# Fitting an antibody to a DUF1311 protein

The target is a DUF1311 domain-containing protein from Gammaproteobacteria. Its site combines a helical surface, bearing aromatic, aliphatic and polar side chains, with a loop rich in charged residues.

Target sequence: MRFLLVFNLVLMSFCAQAQEREIPEDCEVLEGWVTVWIDQVRQAREQIINLKMEGQAPDSDLESKYEYVKYESERFSKAFETRCNSQGFQAQN

Starting antibody Fv: VH: QVQLVQSGAEVKKPGASVKVSCKAFGYNFDYNFIHWVRQAPGQGLEWVGWIIPKYGVTNYAQKFQGRVTMTRDTSISTAYMELSRLRSDDTAVYYCARLKDSPSSKSIWGQGTMVTVSS VL: DIQMTQSPSSVSASVGDRVTIACRASESISNNLNWYQQRPGKAPQLLIYAASNLHSGVPSRFSGSGSGTDFTLTINSLQPEDFATYYCQQFFSPAGTFGGGTKLEIK

The predicted pose of the binder on its target:
Amino acid sequence: MRFLLVFNLVLMSFCAQAQEREIPEDCEVLEGWVTVWIDQVRQAREQIINLKMEGQAPDSDLESKYEYVKYESERFSKAFETRCNSQGFQAQN
Amino acid sequence: QVQLVQSGAEVKKPGASVKVSCKAFGYNFDYNFIHWVRQAPGQGLEWVGWIIPKYGVTNYAQKFQGRVTMTRDTSISTAYMELSRLRSDDTAVYYCARLKDSPSSKSIWGQGTMVTVSS
Amino acid sequence: DIQMTQSPSSVSASVGDRVTIACRASESISNNLNWYQQRPGKAPQLLIYAASNLHSGVPSRFSGSGSGTDFTLTINSLQPEDFATYYCQQFFSPAGTFGGGTKLEIK
Repeated sequence: MRFLLVFNLVLMSFCAQAQEREIPEDCEVLEGWVTVWIDQVRQAREQIINLKMEGQAPDSDLESKYEYVKYESERFSKAFETRCNSQGFQAQN
Repeated sequence: QVQLVQSGAEVKKPGASVKVSCKAFGYNFDYNFIHWVRQAPGQGLEWVGWIIPKYGVTNYAQKFQGRVTMTRDTSISTAYMELSRLRSDDTAVYYCARLKDSPSSKSIWGQGTMVTVSS
Repeated sequence: DIQMTQSPSSVSASVGDRVTIACRASESISNNLNWYQQRPGKAPQLLIYAASNLHSGVPSRFSGSGSGTDFTLTINSLQPEDFATYYCQQFFSPAGTFGGGTKLEIK
């Protein structure tokens, strides 16, 4: 409950220009976006790990990037699971 | 006034790299996707990729994956595209553009940067 | 990935004619389609956004229609300045995709 409220406040701080992109209805297109966001999460996580291996902490810019791509990944993945789950074989083309 | 201004023409040899710049004026650079699109002489438009300037998030066309790097410097409202291991078929005009994807966004294209790759 | 197919690849027409250019997406893109005009040696310029919305400053002889997979650009009463190449472009896919273009030539 408390974790969800904090997450929602962070999402609201994105509101001005980086406002939420429309989630595509087409499952192949939506899967493409899911792939992009998941890859961005992986890349941001790798950057954080590399900094920690050098004895450093991520700065606020890297943390903000990670939270942003994580949010978009979760939002698009949930939409894909909800809309395309029964059609998963078609989305794998 | 809102515009994108690109760096000047480049002549390169095969195997070299090129870095094209794109400076934004008159709008909030941080929050708008910058697309890179190229056009070989006499050919159509080919999408290269995009960057989200605020976060440095990038997406590249499969064909360019591993050869293209898109970066930015938000303090000077400038996006960059670097293409490495150049080949003669990379000869093209390279545009940066803001594409319209919402009622409030604006369509803005840079003037283009000619990159010629020849021996 | 979404493929955008334009037809015809070229068209020859006279001043005053009506011309229709087609664009087909390989998958539904709803109304997420823009039309651009490109004159020789110039950057593309937006004509129509979201399938049917006329961009500011574009003459009313230009119109767009369609949704889903089939889209058209119509130019009523061609003017000399309309002889250019026209591109459709979808903006919902991560890999932004353009049609092959339609070159409009004076007859």

All structures and outcomes here are model predictions, not experimental results. The prefixes H: and L: mark the antibody's heavy and light chains, each numbered sequentially, and target residues have no prefix. Each design is made from the best one so far, the reference, and compared with it.

## The heavy chain and the helical surface

Design 1 changes H:tyrosine 55 to isoleucine, and the predicted interaction is severely undermined. In the reference, this CDR-H2 ring lies against Ser64, Lys65 and Tyr68. With isoleucine, no reliable binding pose emerges, which suggests that a short, branched side chain cannot replace the broad ring.

Design 2, H:asparagine 32 to serine, looks like a wash in silico. Neither side chain at this CDR-H1 position keeps a steady contact with the target, so there is probably little to gain or lose.

Correction of order aside, each design is examined below from the same starting point, and the reference changes only when a design improves on it.

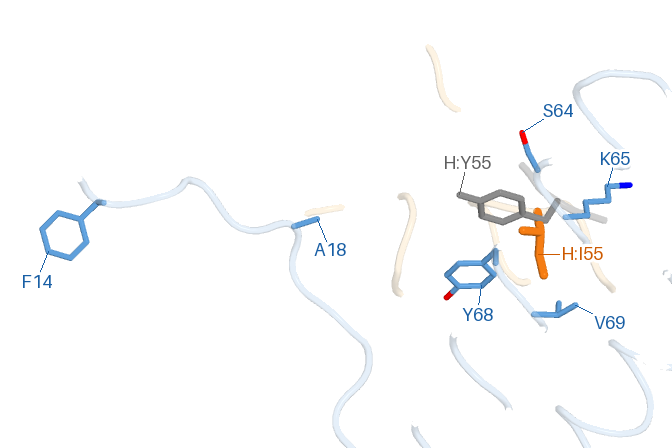
H:tyrosine 55 to isoleucine near Ser64, Lys65 and Tyr68, with the old side chain gray, the new one orange and target residues blue. These views use one predicted model apiece and draw its polar contacts as dashes; only those that persist from model to model count as bonds in the text.

The serine of design 2 is therefore not carried forward, and H:Asn32 stays.

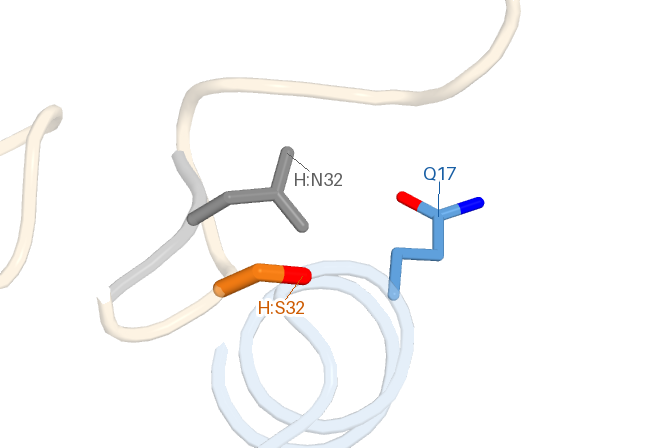
H:asparagine 32 to serine, shown with the target's Gln17.

Design 3, the H:isoleucine 52 to histidine mutant, is expected to bind about as well as the reference. Both side chains rest against Tyr68 from CDR-H2, although the pose shifts. That adjustment may accommodate the more polar ring, but it brings no advantage.

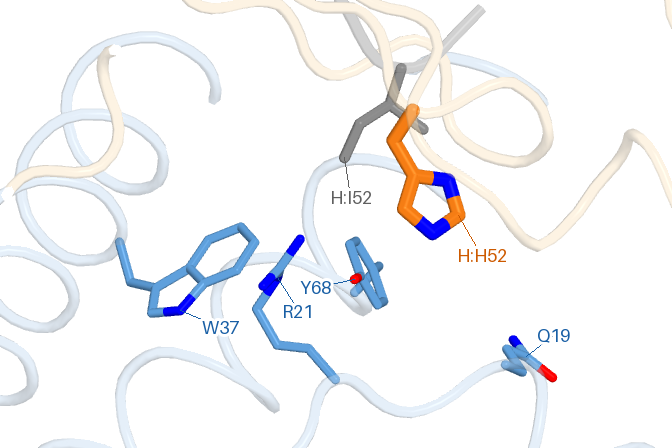
H:isoleucine 52 to histidine, with the target's Gln19, Arg21, Trp37 and Tyr68.

In design 4, H:valine 57 to histidine renders the modelled antibody far less potent at binding. This CDR-H2 valine nestles among Gln40, Lys65, Tyr68 and Val69, whereas the mutant cannot be placed with confidence. Histidine is plausibly too bulky or too polar for the space.

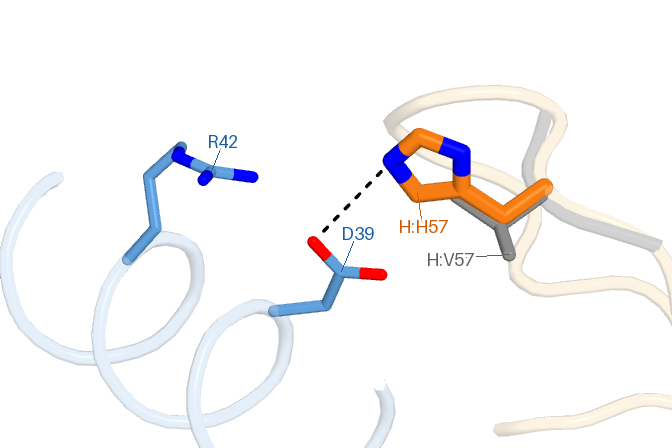
H:valine 57 to histidine, with the old binder laid onto the new pose beside the target's Asp39 and Arg42.

With H:tyrosine 55 to tryptophan, design 5, the predicted interaction is essentially undisturbed. Tryptophan covers Ser64, Lys65 and Tyr68 just as tyrosine does. Taken with design 1, this suggests that the patch suits a flat aromatic face but does not reward a larger one.

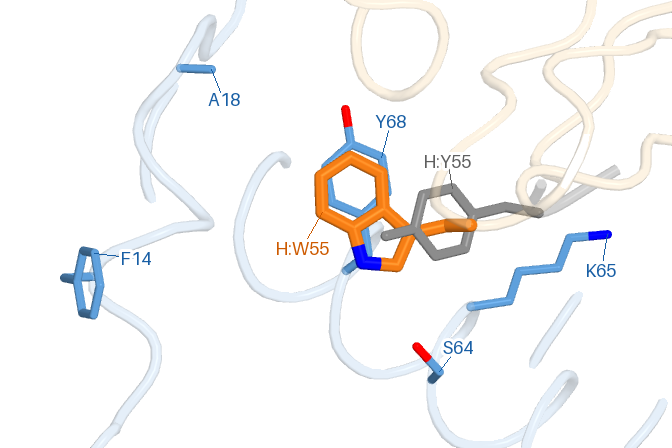
H:tyrosine 55 to tryptophan, with the target's Ser64, Lys65 and Tyr68.

Checked in silico, design 6, H:tryptophan 50 to tyrosine, looks like a downgrade. The CDR-H2 indole lies against Trp33 and Val36, and with tyrosine the pose becomes uncertain. A smaller ring bearing a hydroxyl probably covers this hydrophobic patch less well.

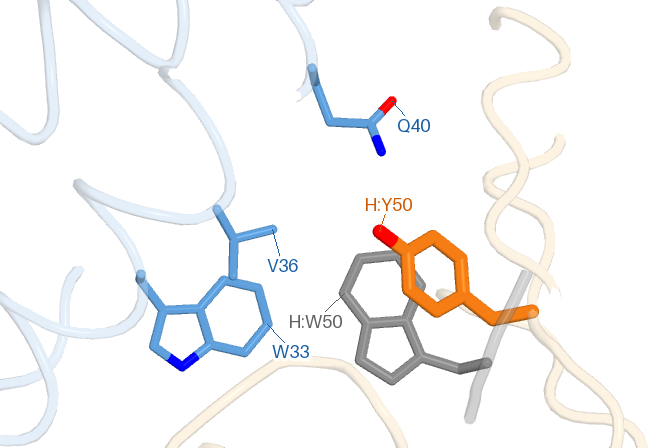
H:tryptophan 50 to tyrosine, with the target's Trp33, Val36 and Gln40.

Design 7 pairs H:phenylalanine 33 to leucine with H:tyrosine 55 to phenylalanine, and is predicted to bind more avidly than the reference. In CDR-H1, H:Leu33 keeps the contact with Arg21 and also reaches Trp33. H:Phe55 lacks the hydroxyl but still meets Ser64, Lys65 and Tyr68, while H:Ser102 gains a hydrogen bond to Glu22.

Leucine may fit better beside Trp33, but neither mutation is tested alone, so neither can take the credit. Both carry forward in the new reference.

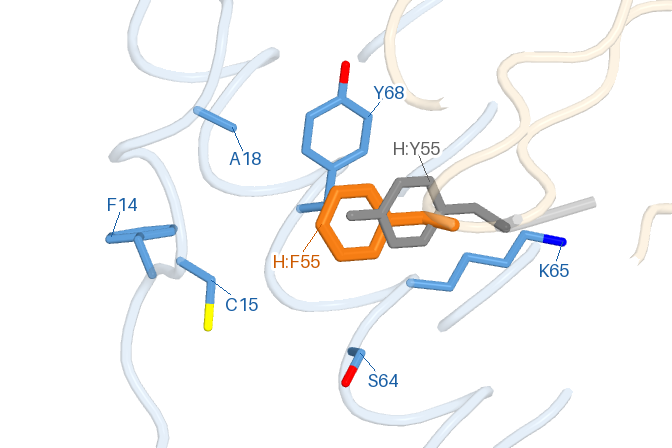
H:tyrosine 55 to phenylalanine, with the target's Ser64, Lys65 and Tyr68.

## The charged loop and neighbouring helices

In design 8, H:serine 104 to tyrosine and L:phenylalanine 92 to tyrosine together lower the predicted binding potency. In CDR-H3, H:Tyr104 leans on Glu22, which serine only grazes. In CDR-L3, however, L:Tyr92 keeps the contact with Glu28 and loses Val29, and H:Phe55 loses Ser64. These losses may outweigh the gain, though the blame cannot be assigned to either mutation.

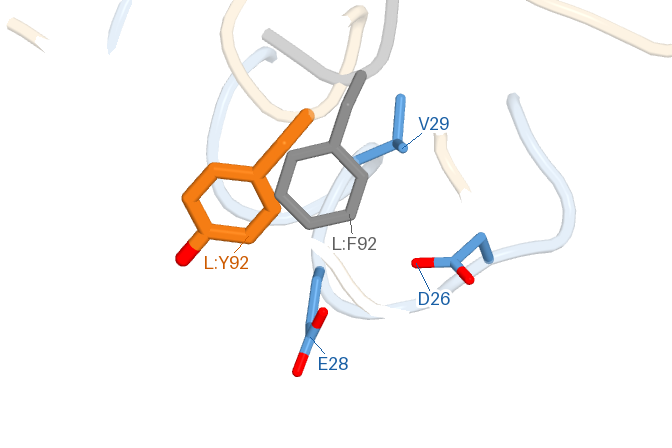
L:phenylalanine 92 to tyrosine, with the target's Asp26, Glu28 and Val29.

Due to H:aspartate 101 to tyrosine, the computed interaction in design 9 is badly undermined. The CDR-H3 aspartate forms a salt bridge with Arg21, and the mutant has no dependable pose. Lost charge pairing, added bulk or both could be responsible.

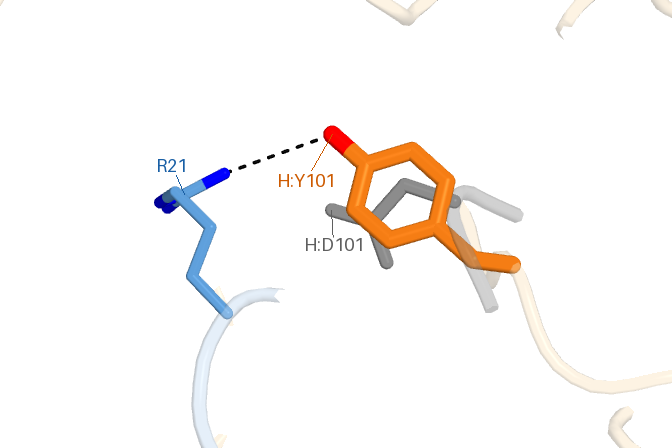
H:aspartate 101 to tyrosine, with the old binder laid onto the new pose beside the target's Arg21.

Design 10, H:valine 57 to glutamine, looks like a major downgrade in silico. Valine's fit among Gln40, Lys65, Tyr68 and Val69 again gives way to an uncertain pose. Glutamine and histidine are both larger and more polar, so this niche appears to prefer a compact hydrophobic residue.

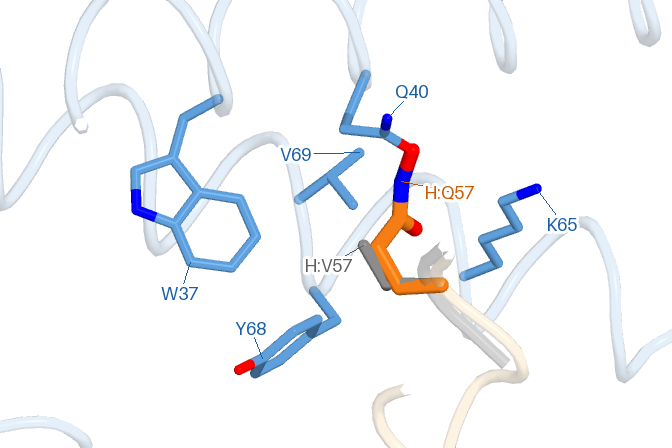
H:valine 57 to glutamine, with the target's Trp37, Gln40, Lys65, Tyr68 and Val69.

Design 11, the L:phenylalanine 92 to isoleucine mutant, is expected to bind more avidly than the reference. Isoleucine keeps Glu28 and gives up Val29, which L:Phe91 now contacts. Backbone hydrogen bonds appear between H:Tyr31 and Arg21 and between L:Ser30 and Glu28, although H:Asp101 loses its salt bridge to Arg21.

The benefit thus seems indirect, with a smaller side chain perhaps letting nearby loops settle against the target. This design becomes the reference.

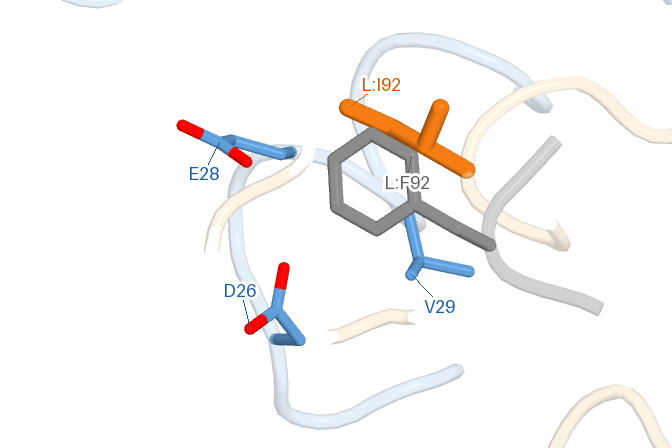
L:phenylalanine 92 to isoleucine, with the target's Asp26, Glu28 and Val29.

In design 12, H:aspartate 101 to glutamate renders the modelled antibody more potent at binding. Aspartate now only brushes Arg21, Val29 and Trp33, whereas glutamate restores the salt bridge to Arg21. Its extra methylene probably supplies the needed reach. The backbone hydrogen bond between L:Ser30 and Glu28 is lost, but the design takes over as the reference.

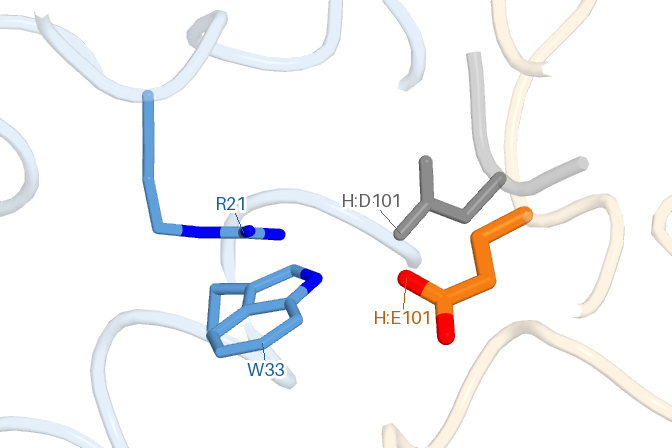
H:aspartate 101 to glutamate, with the target's Arg21 and Trp33.

With L:asparagine 32 to tyrosine, design 13, the predicted interaction is weakened. Both residues at this CDR-L1 position hydrogen-bond to Asp26 and touch Val29, and tyrosine adds packing against Asp26. The contacts do not explain the decline.

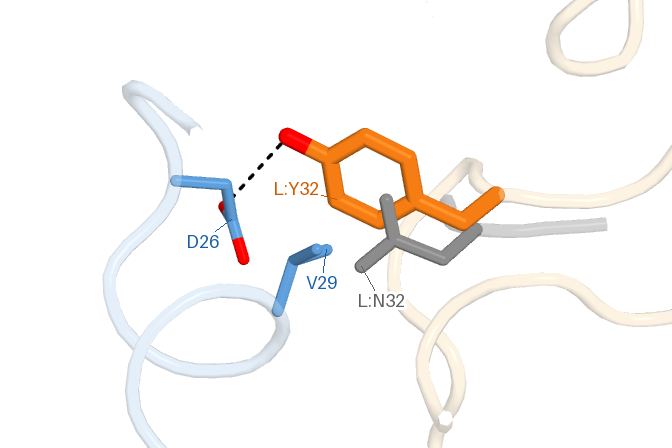
L:asparagine 32 to tyrosine, with the target's Asp26 and Val29.

Checked in silico, design 14, H:serine 104 to histidine, looks like a wash. Serine hydrogen-bonds to Glu22 in the reference, while histidine hardly reaches it. That bond apparently contributes little, perhaps because water can replace it. Serine stays.

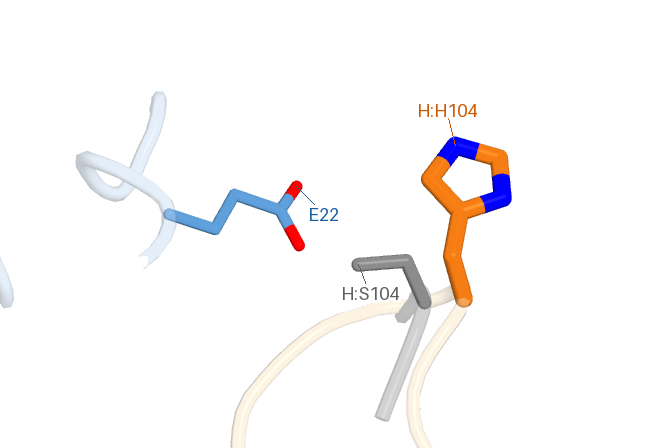
H:serine 104 to histidine, with the target's Glu22.

## The patches around Arg21, Tyr68 and Glu28

Design 15 combines H:leucine 33 to glutamate with H:phenylalanine 55 to asparagine, and is predicted to bind less avidly than the reference. H:Glu33 keeps Trp33 and turns leucine's contact with Arg21 into a salt bridge. Where phenylalanine rests on Ser64 and Tyr68, H:Asn55 hydrogen-bonds to Ser64 and touches Lys65 and Tyr68. H:Ile52 also gains Trp33, and H:Lys54 gains Tyr68.

Against these gains, H:Lys100 now sits near the like-charged Arg21, and the hydrogen bonds from H:Tyr31 to Arg21 and H:Ser104 to Glu22 disappear. Repulsion and the cost of stripping water from polar groups may outweigh the new bonds, but the two mutations' effects cannot be separated.

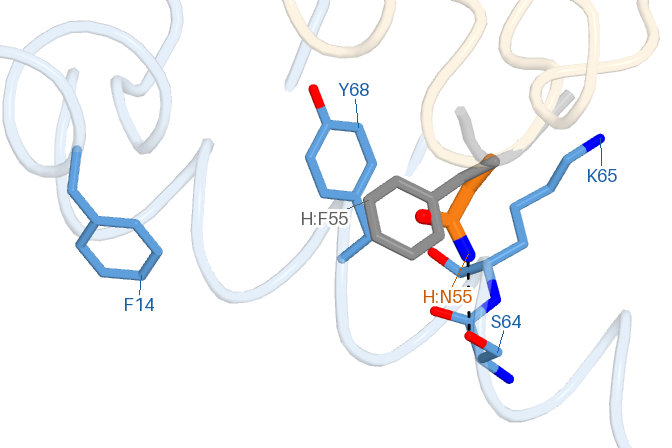
H:phenylalanine 55 to asparagine, with the target's Ser64, Lys65 and Tyr68.

In design 16, H:phenylalanine 55 to tyrosine and L:isoleucine 92 to phenylalanine render the modelled antibody far less potent at binding. Both restore starting residues. H:Tyr55 still meets Ser64 and Tyr68, and L:Phe92 still meets Glu28, so the contacts leave the drop unexplained. Design 11 suggests that losing L:Ile92 contributes, but a cost from the restored hydroxyl remains possible.

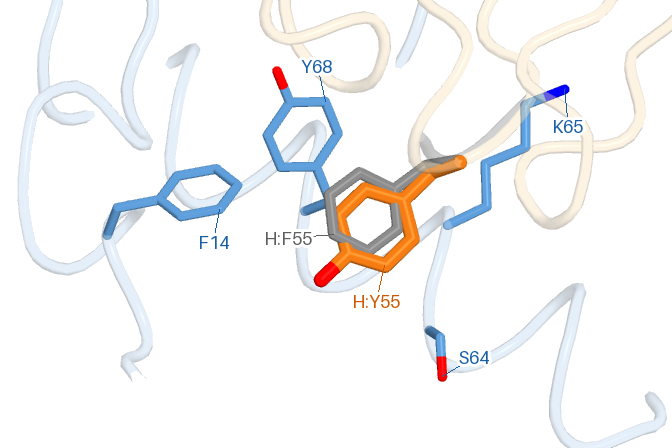
H:phenylalanine 55 to tyrosine, with the target's Ser64, Lys65 and Tyr68.

## The whole interface

Design 12 is the best overall, carrying H:Leu33, H:Phe55, H:Glu101 and L:Ile92. It is predicted to be far better than the starting antibody, with moderate confidence in its modelled interface.

Final sequence: VH: QVQLVQSGAEVKKPGASVKVSCKAFGYNFDYNLIHWVRQAPGQGLEWVGWIIPKFGVTNYAQKFQGRVTMTRDTSISTAYMELSRLRSDDTAVYYCARLKESPSSKSIWGQGTMVTVSS VL: DIQMTQSPSSVSASVGDRVTIACRASESISNNLNWYQQRPGKAPQLLIYAASNLHSGVPSRFSGSGSGTDFTLTINSLQPEDFATYYCQQFISPAGTFGGGTKLEIK

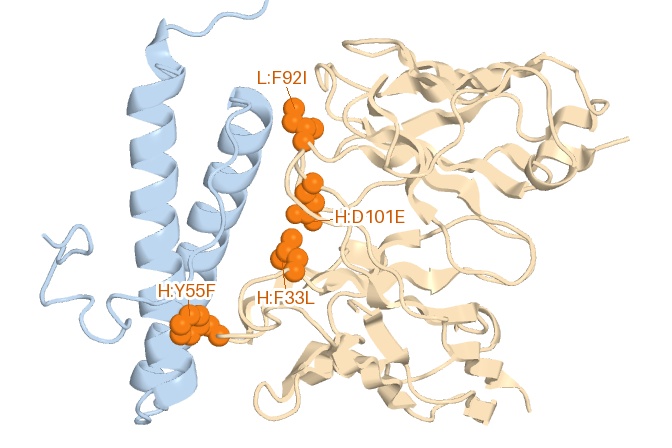
The whole final complex, with the target pale blue, the antibody pale orange and side chains that differ from the start as orange spheres.

On the helices, the predictions favor hydrophobic side chains of matched size: a broad H:Trp50 against Trp33 and Val36, a compact H:Val57 among Gln40, Lys65, Tyr68 and Val69, and an aromatic ring at H:55 against Ser64 and Tyr68. H:Leu33, which spans Arg21 and Trp33, is supported only as a pair with H:Phe55.

Around the charged loop, they favor an acid long enough to reach Arg21, as H:Glu101 is, along with aliphatic L:Ile92 beside Glu28 and small, polar L:Asn32 beside Asp26. H:32 tolerates serine, and H:52 and H:104 tolerate histidine, without gain.

The predictions argue against larger polar residues at H:57, isoleucine at H:55, tyrosine at H:50, H:101 or L:32, and making H:33 and H:55 polar together. Added contacts alone do not reliably improve predicted binding to this target.